Mutating a minibinder against a bacterial four helix bundle protein

The target is a four helix bundle protein from bacteria, and the sequence used here may be a single domain of it.

Target sequence: MIKSVFDLEVFNLAYSFAMEIFQATRNFPKEERYSLTDQIVRASRSVAANIAEGRGKRIYENEFKKHLIYGMGSLEESKVWLLFAKDCGYLEIQTYQTLSAKSDLLGSKIYKLYENWKTF

The site is a helical surface that mixes hydrophobic and charged side chains, and the starting design is a 76-residue minibinder placed against it.

Starting sequence: MKVEELKELFRNMSAKELREKYAKFLNAEVFKYMYKAGKYSIEELLRLAQETDDPAKKAAYELQAYVKVRKEKAAE

In silico complex, binder last:
Amino acid sequence: MIKSVFDLEVFNLAYSFAMEIFQATRNFPKEERYSLTDQIVRASRSVAANIAEGRGKRIYENEFKKHLIYGMGSLEESKVWLLFAKDCGYLEIQTYQTLSAKSDLLGSKIYKLYENWKTF
Amino acid sequence: MKVEELKELFRNMSAKELREKYAKFLNAEVFKYMYKAGKYSIEELLRLAQETDDPAKKAAYELQAYVKVRKEKAAE
């Protein structure tokens, strides 16, 4: 019997990514509260949410993969907003590089899950 | 415009300029196409962008190239 989503490495990585972004946005100007901050927080959280939703439907290959594609799209969106945050001066270059690298690792793991659906 | 010129343009394009130029393409459909385009090199993305007639796919190739160009620049 498959255990909770919290036993899934890719979910935990997505969750960690979203939390790091959340913490980084605490220093964003209040002017971004309903624009860039909202956009990046929603996008990054959506990655984890889609992995969890896909896991819940994993018996059905097409449903599982559909949610992973949604999650991967949200990850690409997060990368765009990360660049905006860096270019606006809200993120130091080292923080941007760390989050960017984490997003690449996360994307690789979601893709592997997408390709290797057979069992988990 | 040549691939090298486009690459240099993206290298110097600010977040404000990108937001203005691609405003209607910062949506779920385009981000999904961006994911599928992630396997391509910057040069391949720019060539594909020039070859496609689908505005959403064209935007996705260009945005993915922009992200990669700026990521390379940030690593310098």
């Amino acid at each position: 019997m498959i255990k909770s989503v919290f036993d899934l490495e890719v979910f935990n990585l997505a969750y960690s990514f979203a939390m790091e972004i959340f913490q980084a946005t605490r220093n964003f100007p209040k002017e971004e509260r309903y624009s860039l901050t909202d956009q990046i927080v929603r996008a990054s959280r959506s990655v984890a949410a889609n992995i969890a939703e896909g896991r819940g439907k994993r018996i059905y290959e097409n449903e599982f993969k559909k949610h992973l594609i949604y999650g991967m799209g949200s990850l690409e969106e997060s990368k765009v907003w990360l660049l905006f945050a860096k270019d606006c001066g809200y993120l130091e270059i080292q923080t941007y590089q760390t989050l960017s690298a984490k997003s690449d690792l996360l994307g690789s793991k979601i893709y592997k899950l997408y390709e290797n659906w057979k069992t988990f | 415009m040549k691939v090298e010129e486009l690459k240099e343009l993206f290298r110097n394009m600010s977040a404000k300029e990108l937001r203005e130029k691609y405003a209607k393409f910062l949506n779920a459909e385009v981000f999904k196409y961006m994911y599928k385009a992630g396997k391509y090199s910057i040069e391949e993305l720019l060539r594909l962008a020039q070859e496609t007639d689908d505005p959403a796919k064209k935007a996705a190739y260009e945005l993915q190239a922009y992200v990669k160009v700026r990521k390379e620049k940030a690593a310098e």

All structures and binding effects described here are computed predictions, and none is an experimental measurement.

At the start, binder helix 2 rests on target F84, and the loop after it touches target W81. Binder helix 3 runs along the target from I69 to V80. Binder helix 5 meets target L83 and makes polar contacts with target E76, D87, Q97 and D104. Each round mutates the baseline, meaning the best design so far.

Round 1. The predicted effect of F31I, in binder helix 3, is unfavorable. In the baseline, the phenylalanine lies against target G73 and E77. The variant cannot be placed on the target with confidence, so its contacts are unknown. Glycine leaves a flat patch on a helix, which may suit a ring better than a short, branched side chain. F31 stays.

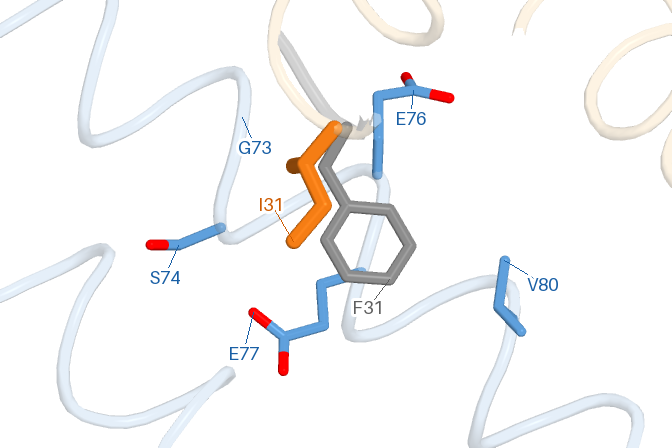
F31I overlaid on the earlier design's pose, with the old side chain in gray, the new one in orange, and target G73, E76, E77 and V80 in blue. Each close-up shows one of several predicted models, with close polar atoms joined by dashes; the discussion ignores those that don't recur across predictions.

Round 2. For the K32I variant, also in helix 3, predicted binding improves greatly. Lysine and isoleucine both sit against target I69, so the partner is unchanged. The likely gain is a better hydrophobic match, with a compact nonpolar side chain replacing a flexible, charged one. K32I enters the baseline.

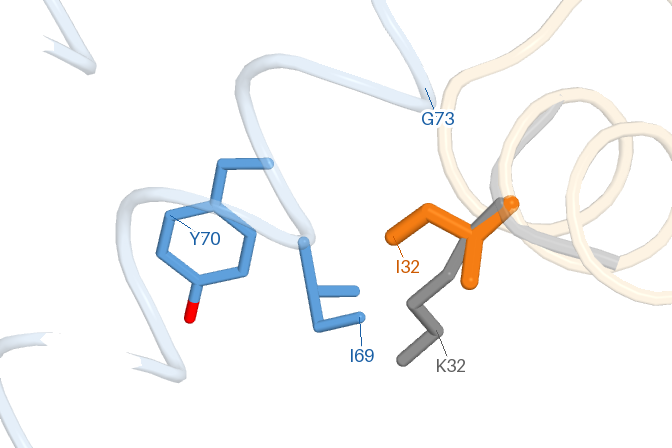
K32I beside target I69, Y70 and G73.

Round 3. The modelled grip of the Q64H variant loosens sharply. Binder Q64, in helix 5, hydrogen bonds to target E76, whereas histidine only grazes that residue. The rigid ring probably cannot put a donor where the glutamine amide does. The mutation is dropped.

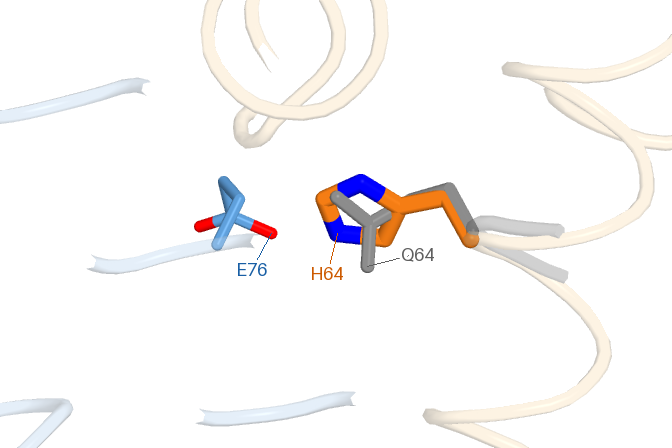
Q64H and target E76.

Round 4. Under F31I and A74S together, computed affinity goes far down. In the baseline, binder F31 covers target G73 and E77, while binder A74 in helix 5 touches target K86 and Y96 and makes a backbone hydrogen bond to target Q97. No reliable pose emerges for the variant. F31I is suspect from round 1, but the share of A74S is unknown. Neither is kept.

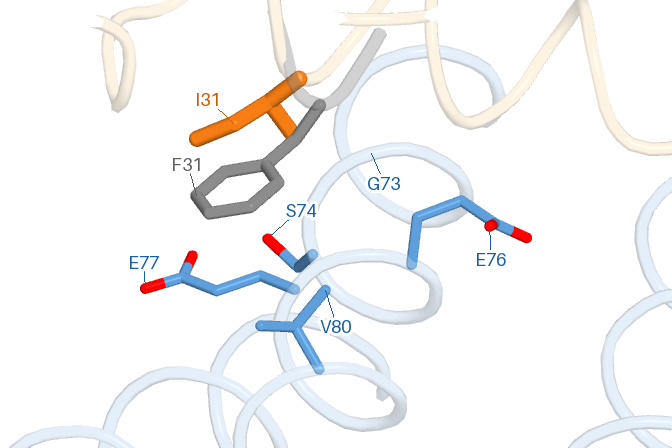
F31I superimposed on the earlier design's pose, near target G73, E77 and V80.

Round 5. The variant carrying A28R and K71R is predicted to bind more strongly than the baseline. In helix 3, binder A28 has no persistent partner, while arginine reaches target Y70. In helix 5, binder R71 keeps the lysine's salt bridge to target D104, though it comes near the positive charge of target K79. Either added packing or a better salt bridge could explain the gain. Both mutations carry forward.

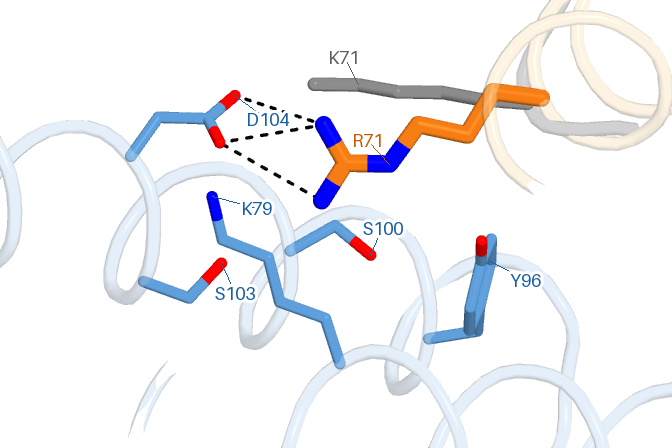
K71R among target K79, Y96, S100 and D104.

Round 6. Swapping in F31Y is expected to leave a weaker binder. Tyrosine still covers target G73 and E77 but trades target V80 for E76. Binder L26 also leaves target W81, and binder I32 leaves target Y70. Making room for the hydroxyl may shift the ring and its neighbours. The baseline stands.

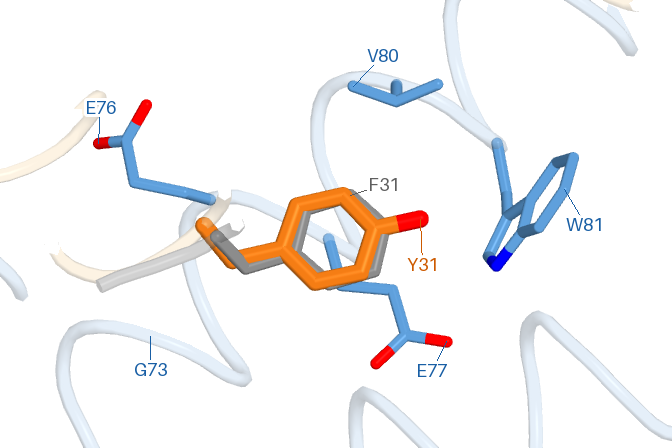
F31Y with target G73, E76, E77, V80 and W81.

Round 7. K36F, in helix 3, has a favorable computed effect on binding. The lysine makes no lasting contact, while phenylalanine settles against target M72. Binder F31 gains target E76, and binder Y35 now touches target G107 and hydrogen bonds to its backbone, although binder I32 loses target Y70. The ring plausibly extends the hydrophobic face of the helix. K36F joins the baseline.

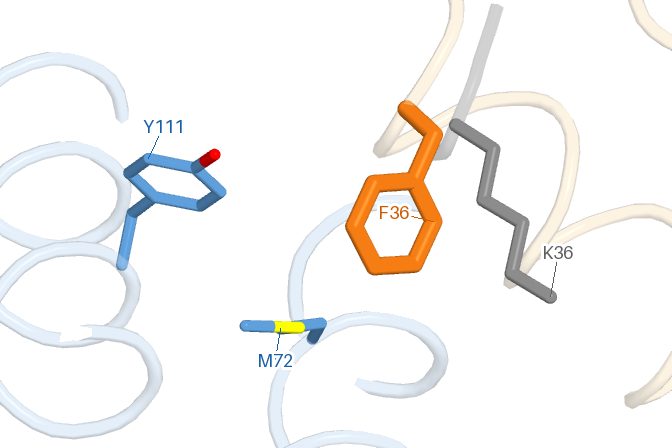
K36F near target M72 and Y111.

Round 8. For the A75Y variant, in helix 5, predicted binding persists about unchanged. Alanine only brushes target Q97, and tyrosine rests fully against it. Binder V67 gains target L83 and binder A74 gains target Y96, but binder Y35 loses a hydrogen bond to the backbone of target Y111. The changes may cancel, and A75 stays.

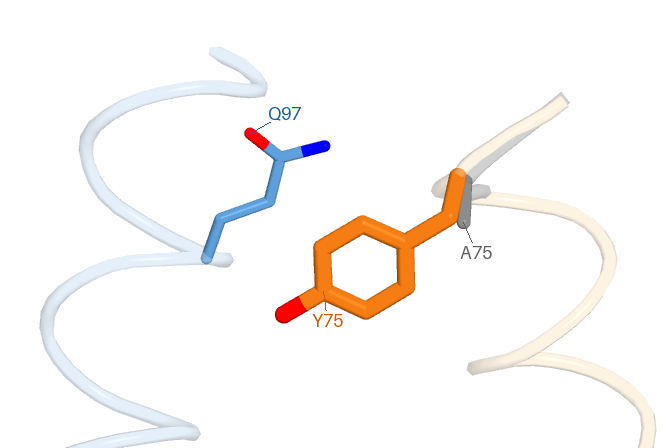
A75Y next to target Q97.

Round 9. With F31K, the modelled grip on the target loosens greatly. Lysine still touches target G73 and E77 and forms a salt bridge with E77, but gives up target E76 and V80. Elsewhere, binder R19 pairs with target E32 and binder L26 reaches target V80, while binder Y35 loses its bond to target Y111 and binder R71 leaves target Y96. Charge pairing apparently cannot replace the ring's packing. F31 is retained.

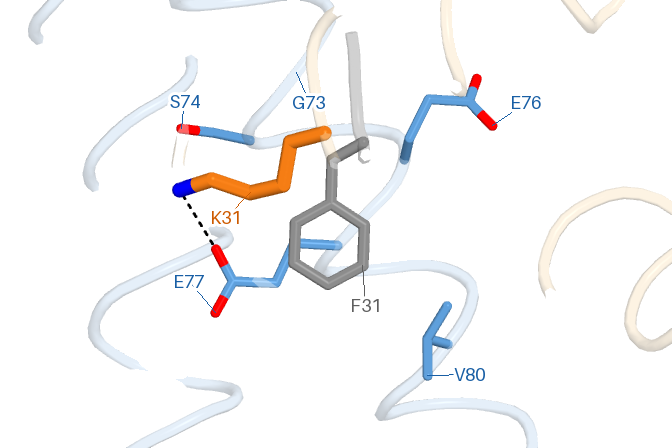
F31K facing target G73, E76, E77 and V80.

Round 10. Under I32T with R70L, predicted affinity drops steeply. Threonine only skims target I69 and G73, where isoleucine packs against I69. In helix 5, leucine keeps the arginine's contact with target L83 and removes a like charge near target K86, but forfeits the salt bridge to target D87. Binder Y35 again loses its bond to target Y111, and binder R71 its contact with target Y96. Either mutation could be responsible, and both are discarded.

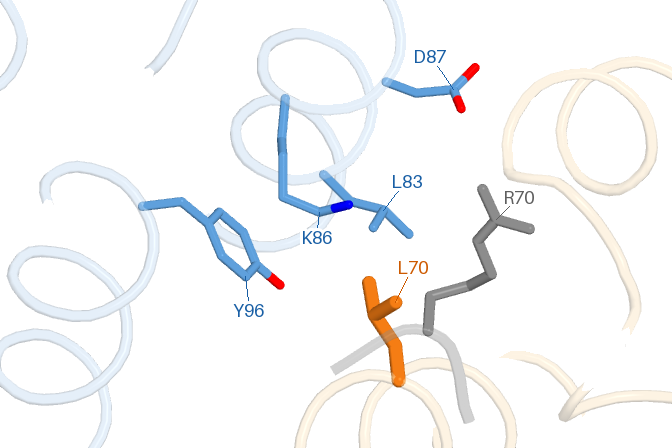
R70L among target L83, K86, D87 and Y96.

Round 11. The A15V variant, in helix 2, is predicted to bind about as strongly as the baseline. Alanine touches target F84, and valine touches both F84 and D87. There seems to be room for the larger side chain, but nonpolar contact with a carboxylate probably offers little. A15 stays.

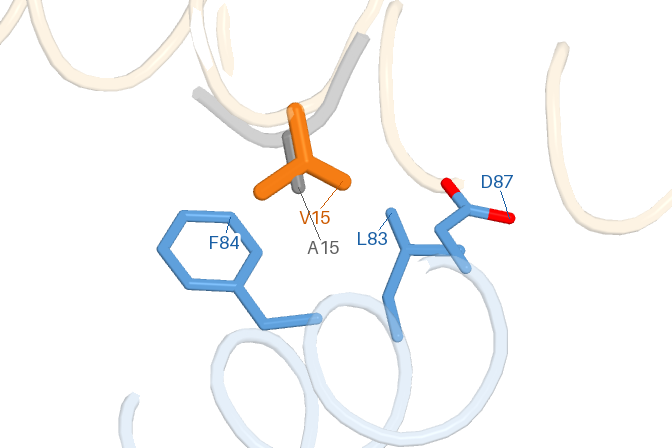
A15V beside target L83, F84 and D87.

Round 12. Swapping in I32L weakens computed binding. Leucine meets target I69 just as isoleucine does, and the only contact lost is the hydrogen bond from binder Y35 to the backbone of target Y111. These isomers are similarly hydrophobic, so shape probably matters here too. The baseline keeps I32.

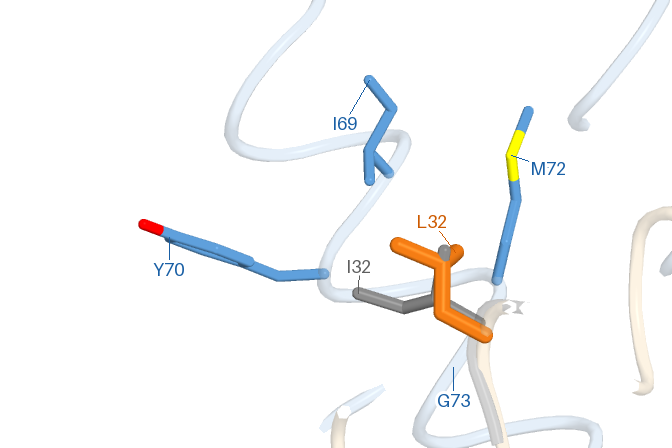
I32L with target I69, Y70, M72 and G73.

Round 13. The modelled effect of M34Q, in helix 3, is unfavorable. Methionine lies across target E76 and V80; glutamine keeps E76 and hydrogen bonds to it, but loses V80. Binder F31 also leaves target V80, binder Y35 loses its bond to target Y111, and binder R71 leaves target Y96. The new bond seems not to repay the lost hydrophobic cover. M34 remains.

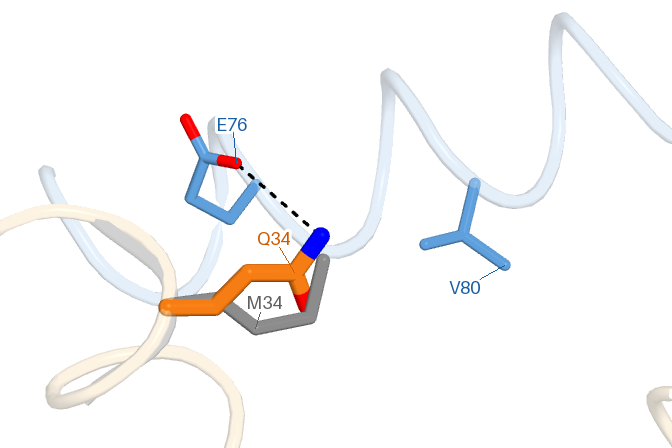
M34Q against target E76 and V80.

Round 14. For the Y35K variant, in helix 3, predicted binding stays about the same. Lysine retains target M72 and E76 but gives up the tyrosine's packing and backbone hydrogen bonds at target G107 and Y111. Binder F36 switches from target M72 to Y111, which may compensate, and binder R71 loses target Y96. Those hydrogen bonds appear to add little overall. The baseline is unchanged.

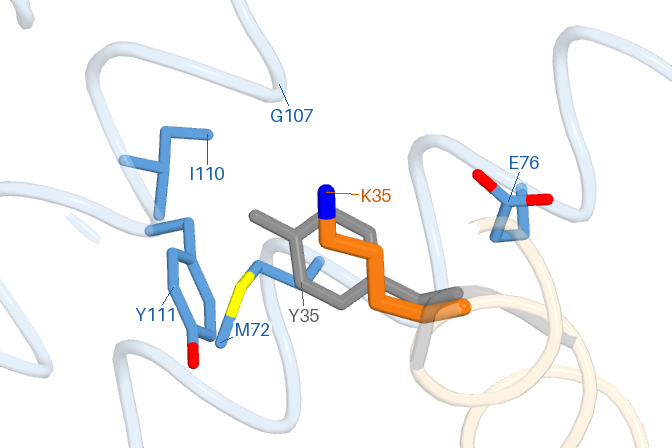
Y35K among target M72, E76, G107 and Y111.

Round 15. The computed grip of the I32K variant loosens. This reversal of round 2 keeps the contact with target I69, so the contacts alone do not explain the loss. It does fit the idea that target I69 prefers a nonpolar partner of isoleucine's shape. I32 stays.

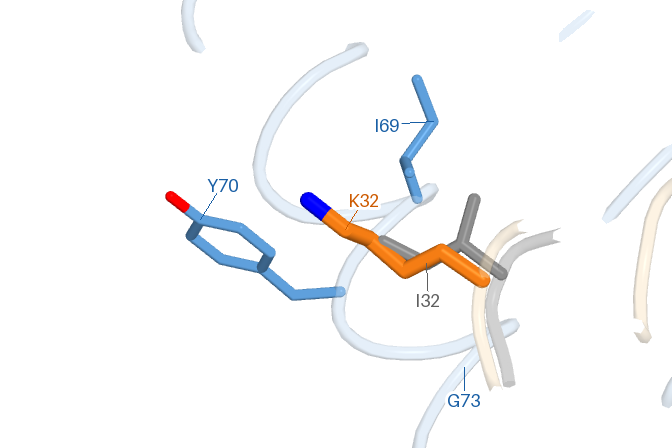
I32K near target I69, Y70 and G73.

Round 16. Under R28W, predicted affinity goes down. Tryptophan keeps the arginine's contact with target Y70 and adds target G73 and S74, while binder V67 gains target L83. These extra contacts do not account for the result. One possibility is that arginine's charge or flexibility suits this spot better than a bulky ring. R28 is kept.

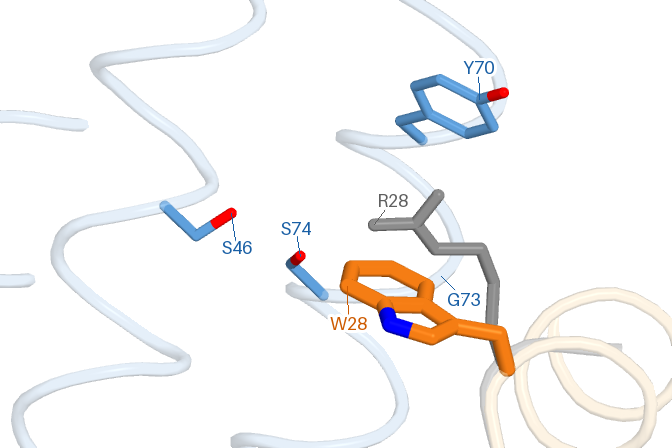
R28W with target S46, Y70, G73 and S74.

Round 17. The R71L variant is expected to bind less strongly than the baseline. Leucine still touches target Y96 and removes the positive charge near target K79, but it cannot form the salt bridge with target D104. That pairing seems to be worth more than the nearby repulsion costs. R71 remains.

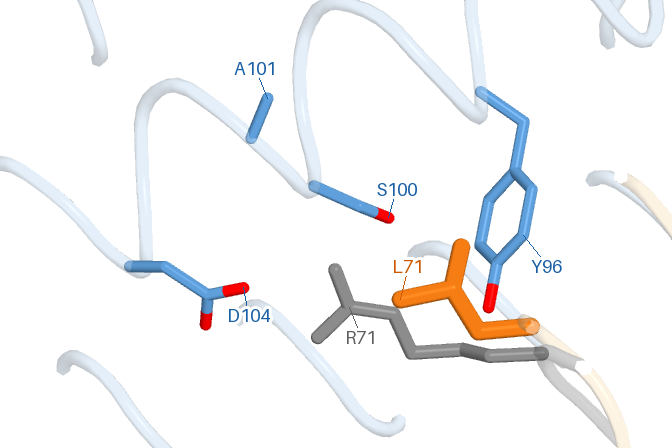
R71L beside target Y96, S100 and D104.

Round 18. Swapping in R19K and R71Q leaves a binder predicted to be weaker. In helix 2, lysine stays on target F84 but lacks the arginine's hydrogen bond to target Q39. Binder Q71 hydrogen bonds to target S100 in place of the contacts with target D104 and Y96, and binder A74 picks up Y96. Losing the salt bridge echoes round 17, though R19K may also contribute. Neither is adopted.

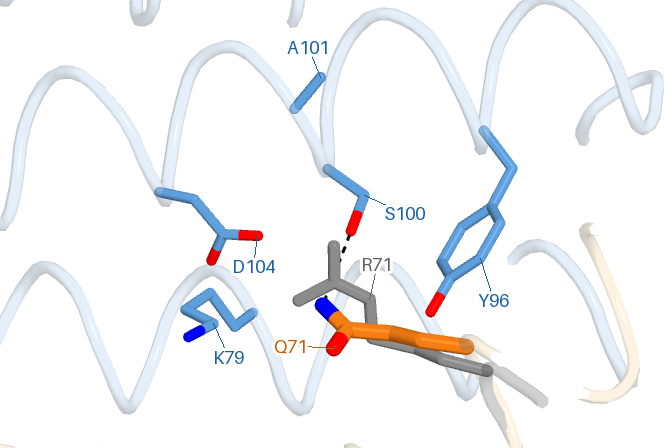
R71Q among target K79, Y96, S100 and D104.

Round 19. Y35F has a favorable predicted effect on binding. Phenylalanine keeps the packing against target M72, E76, G107 and Y111, without the tyrosine's hydrogen bonds to the target backbone. Binder F36 gains target Y111, and binder F31 loses target V80. Taking the hydroxyl out of water may cost more than its bonds return, which is consistent with round 14. Y35F enters the baseline.

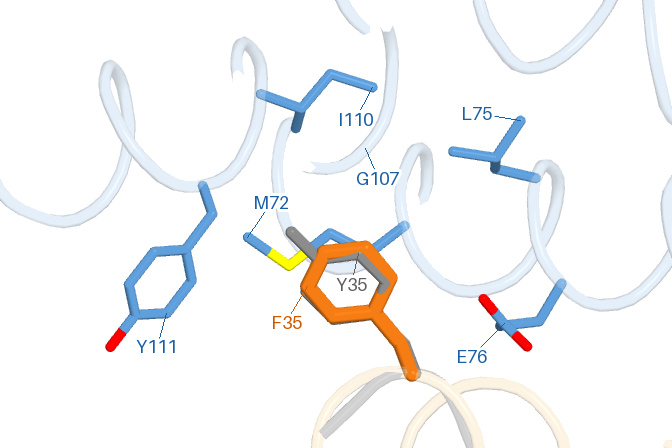
Y35F with target M72, L75, E76, G107 and Y111.

The best design overall is the one from round 19, carrying A28R, K32I, Y35F, K36F and K71R. It is predicted to bind far better than the start, and its interface is modelled with confidence.

Final sequence: MKVEELKELFRNMSAKELREKYAKFLNREVFIYMFFAGKYSIEELLRLAQETDDPAKKAAYELQAYVKVRREKAAE

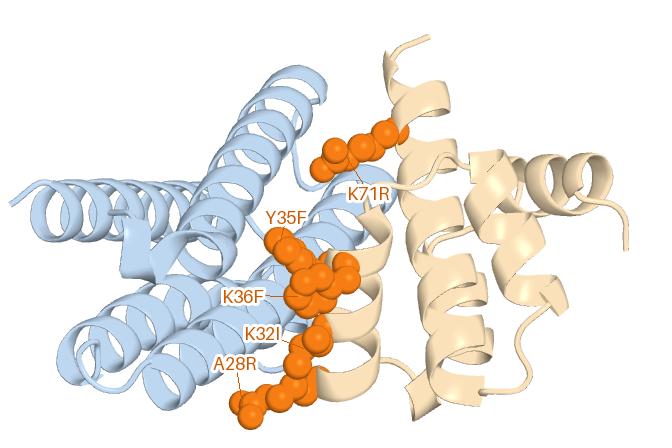
The whole final complex, with the target in pale blue, the binder in pale orange, and side chains that differ from the start as orange spheres.

Against this target, the predictions favor a hydrophobic face on binder helix 3. Position 31 does best as phenylalanine over target G73 and E77, position 32 as isoleucine against target I69, and position 34 as methionine on target V80. Phenylalanines at binder positions 35 and 36 extend that face across target M72 and Y111, with F36 reaching target Y114. Binder A15, L18 and R19 cover target F84, and binder Y66 and R70 cover target L83.

Around this packing, the predictions favor polar side chains that reach the target's acidic residues: glutamine at binder position 64 for target E76, and a positive charge at position 71 for target D104. Binder R70 pairs with target D87, though its contribution is never tested alone. At binder position 28, beside target Y70, arginine is preferred to tryptophan.

The predictions argue against isoleucine, tyrosine or lysine at binder position 31, leucine or lysine at 32, glutamine at 34, histidine at 64 and removal of the charge at 71. Added bulk at 15 or 75 brings no expected gain. Overall, they favor well-shaped nonpolar packing along helix 3 over extra polar bonds there, with the polar pairings of helix 5 left intact.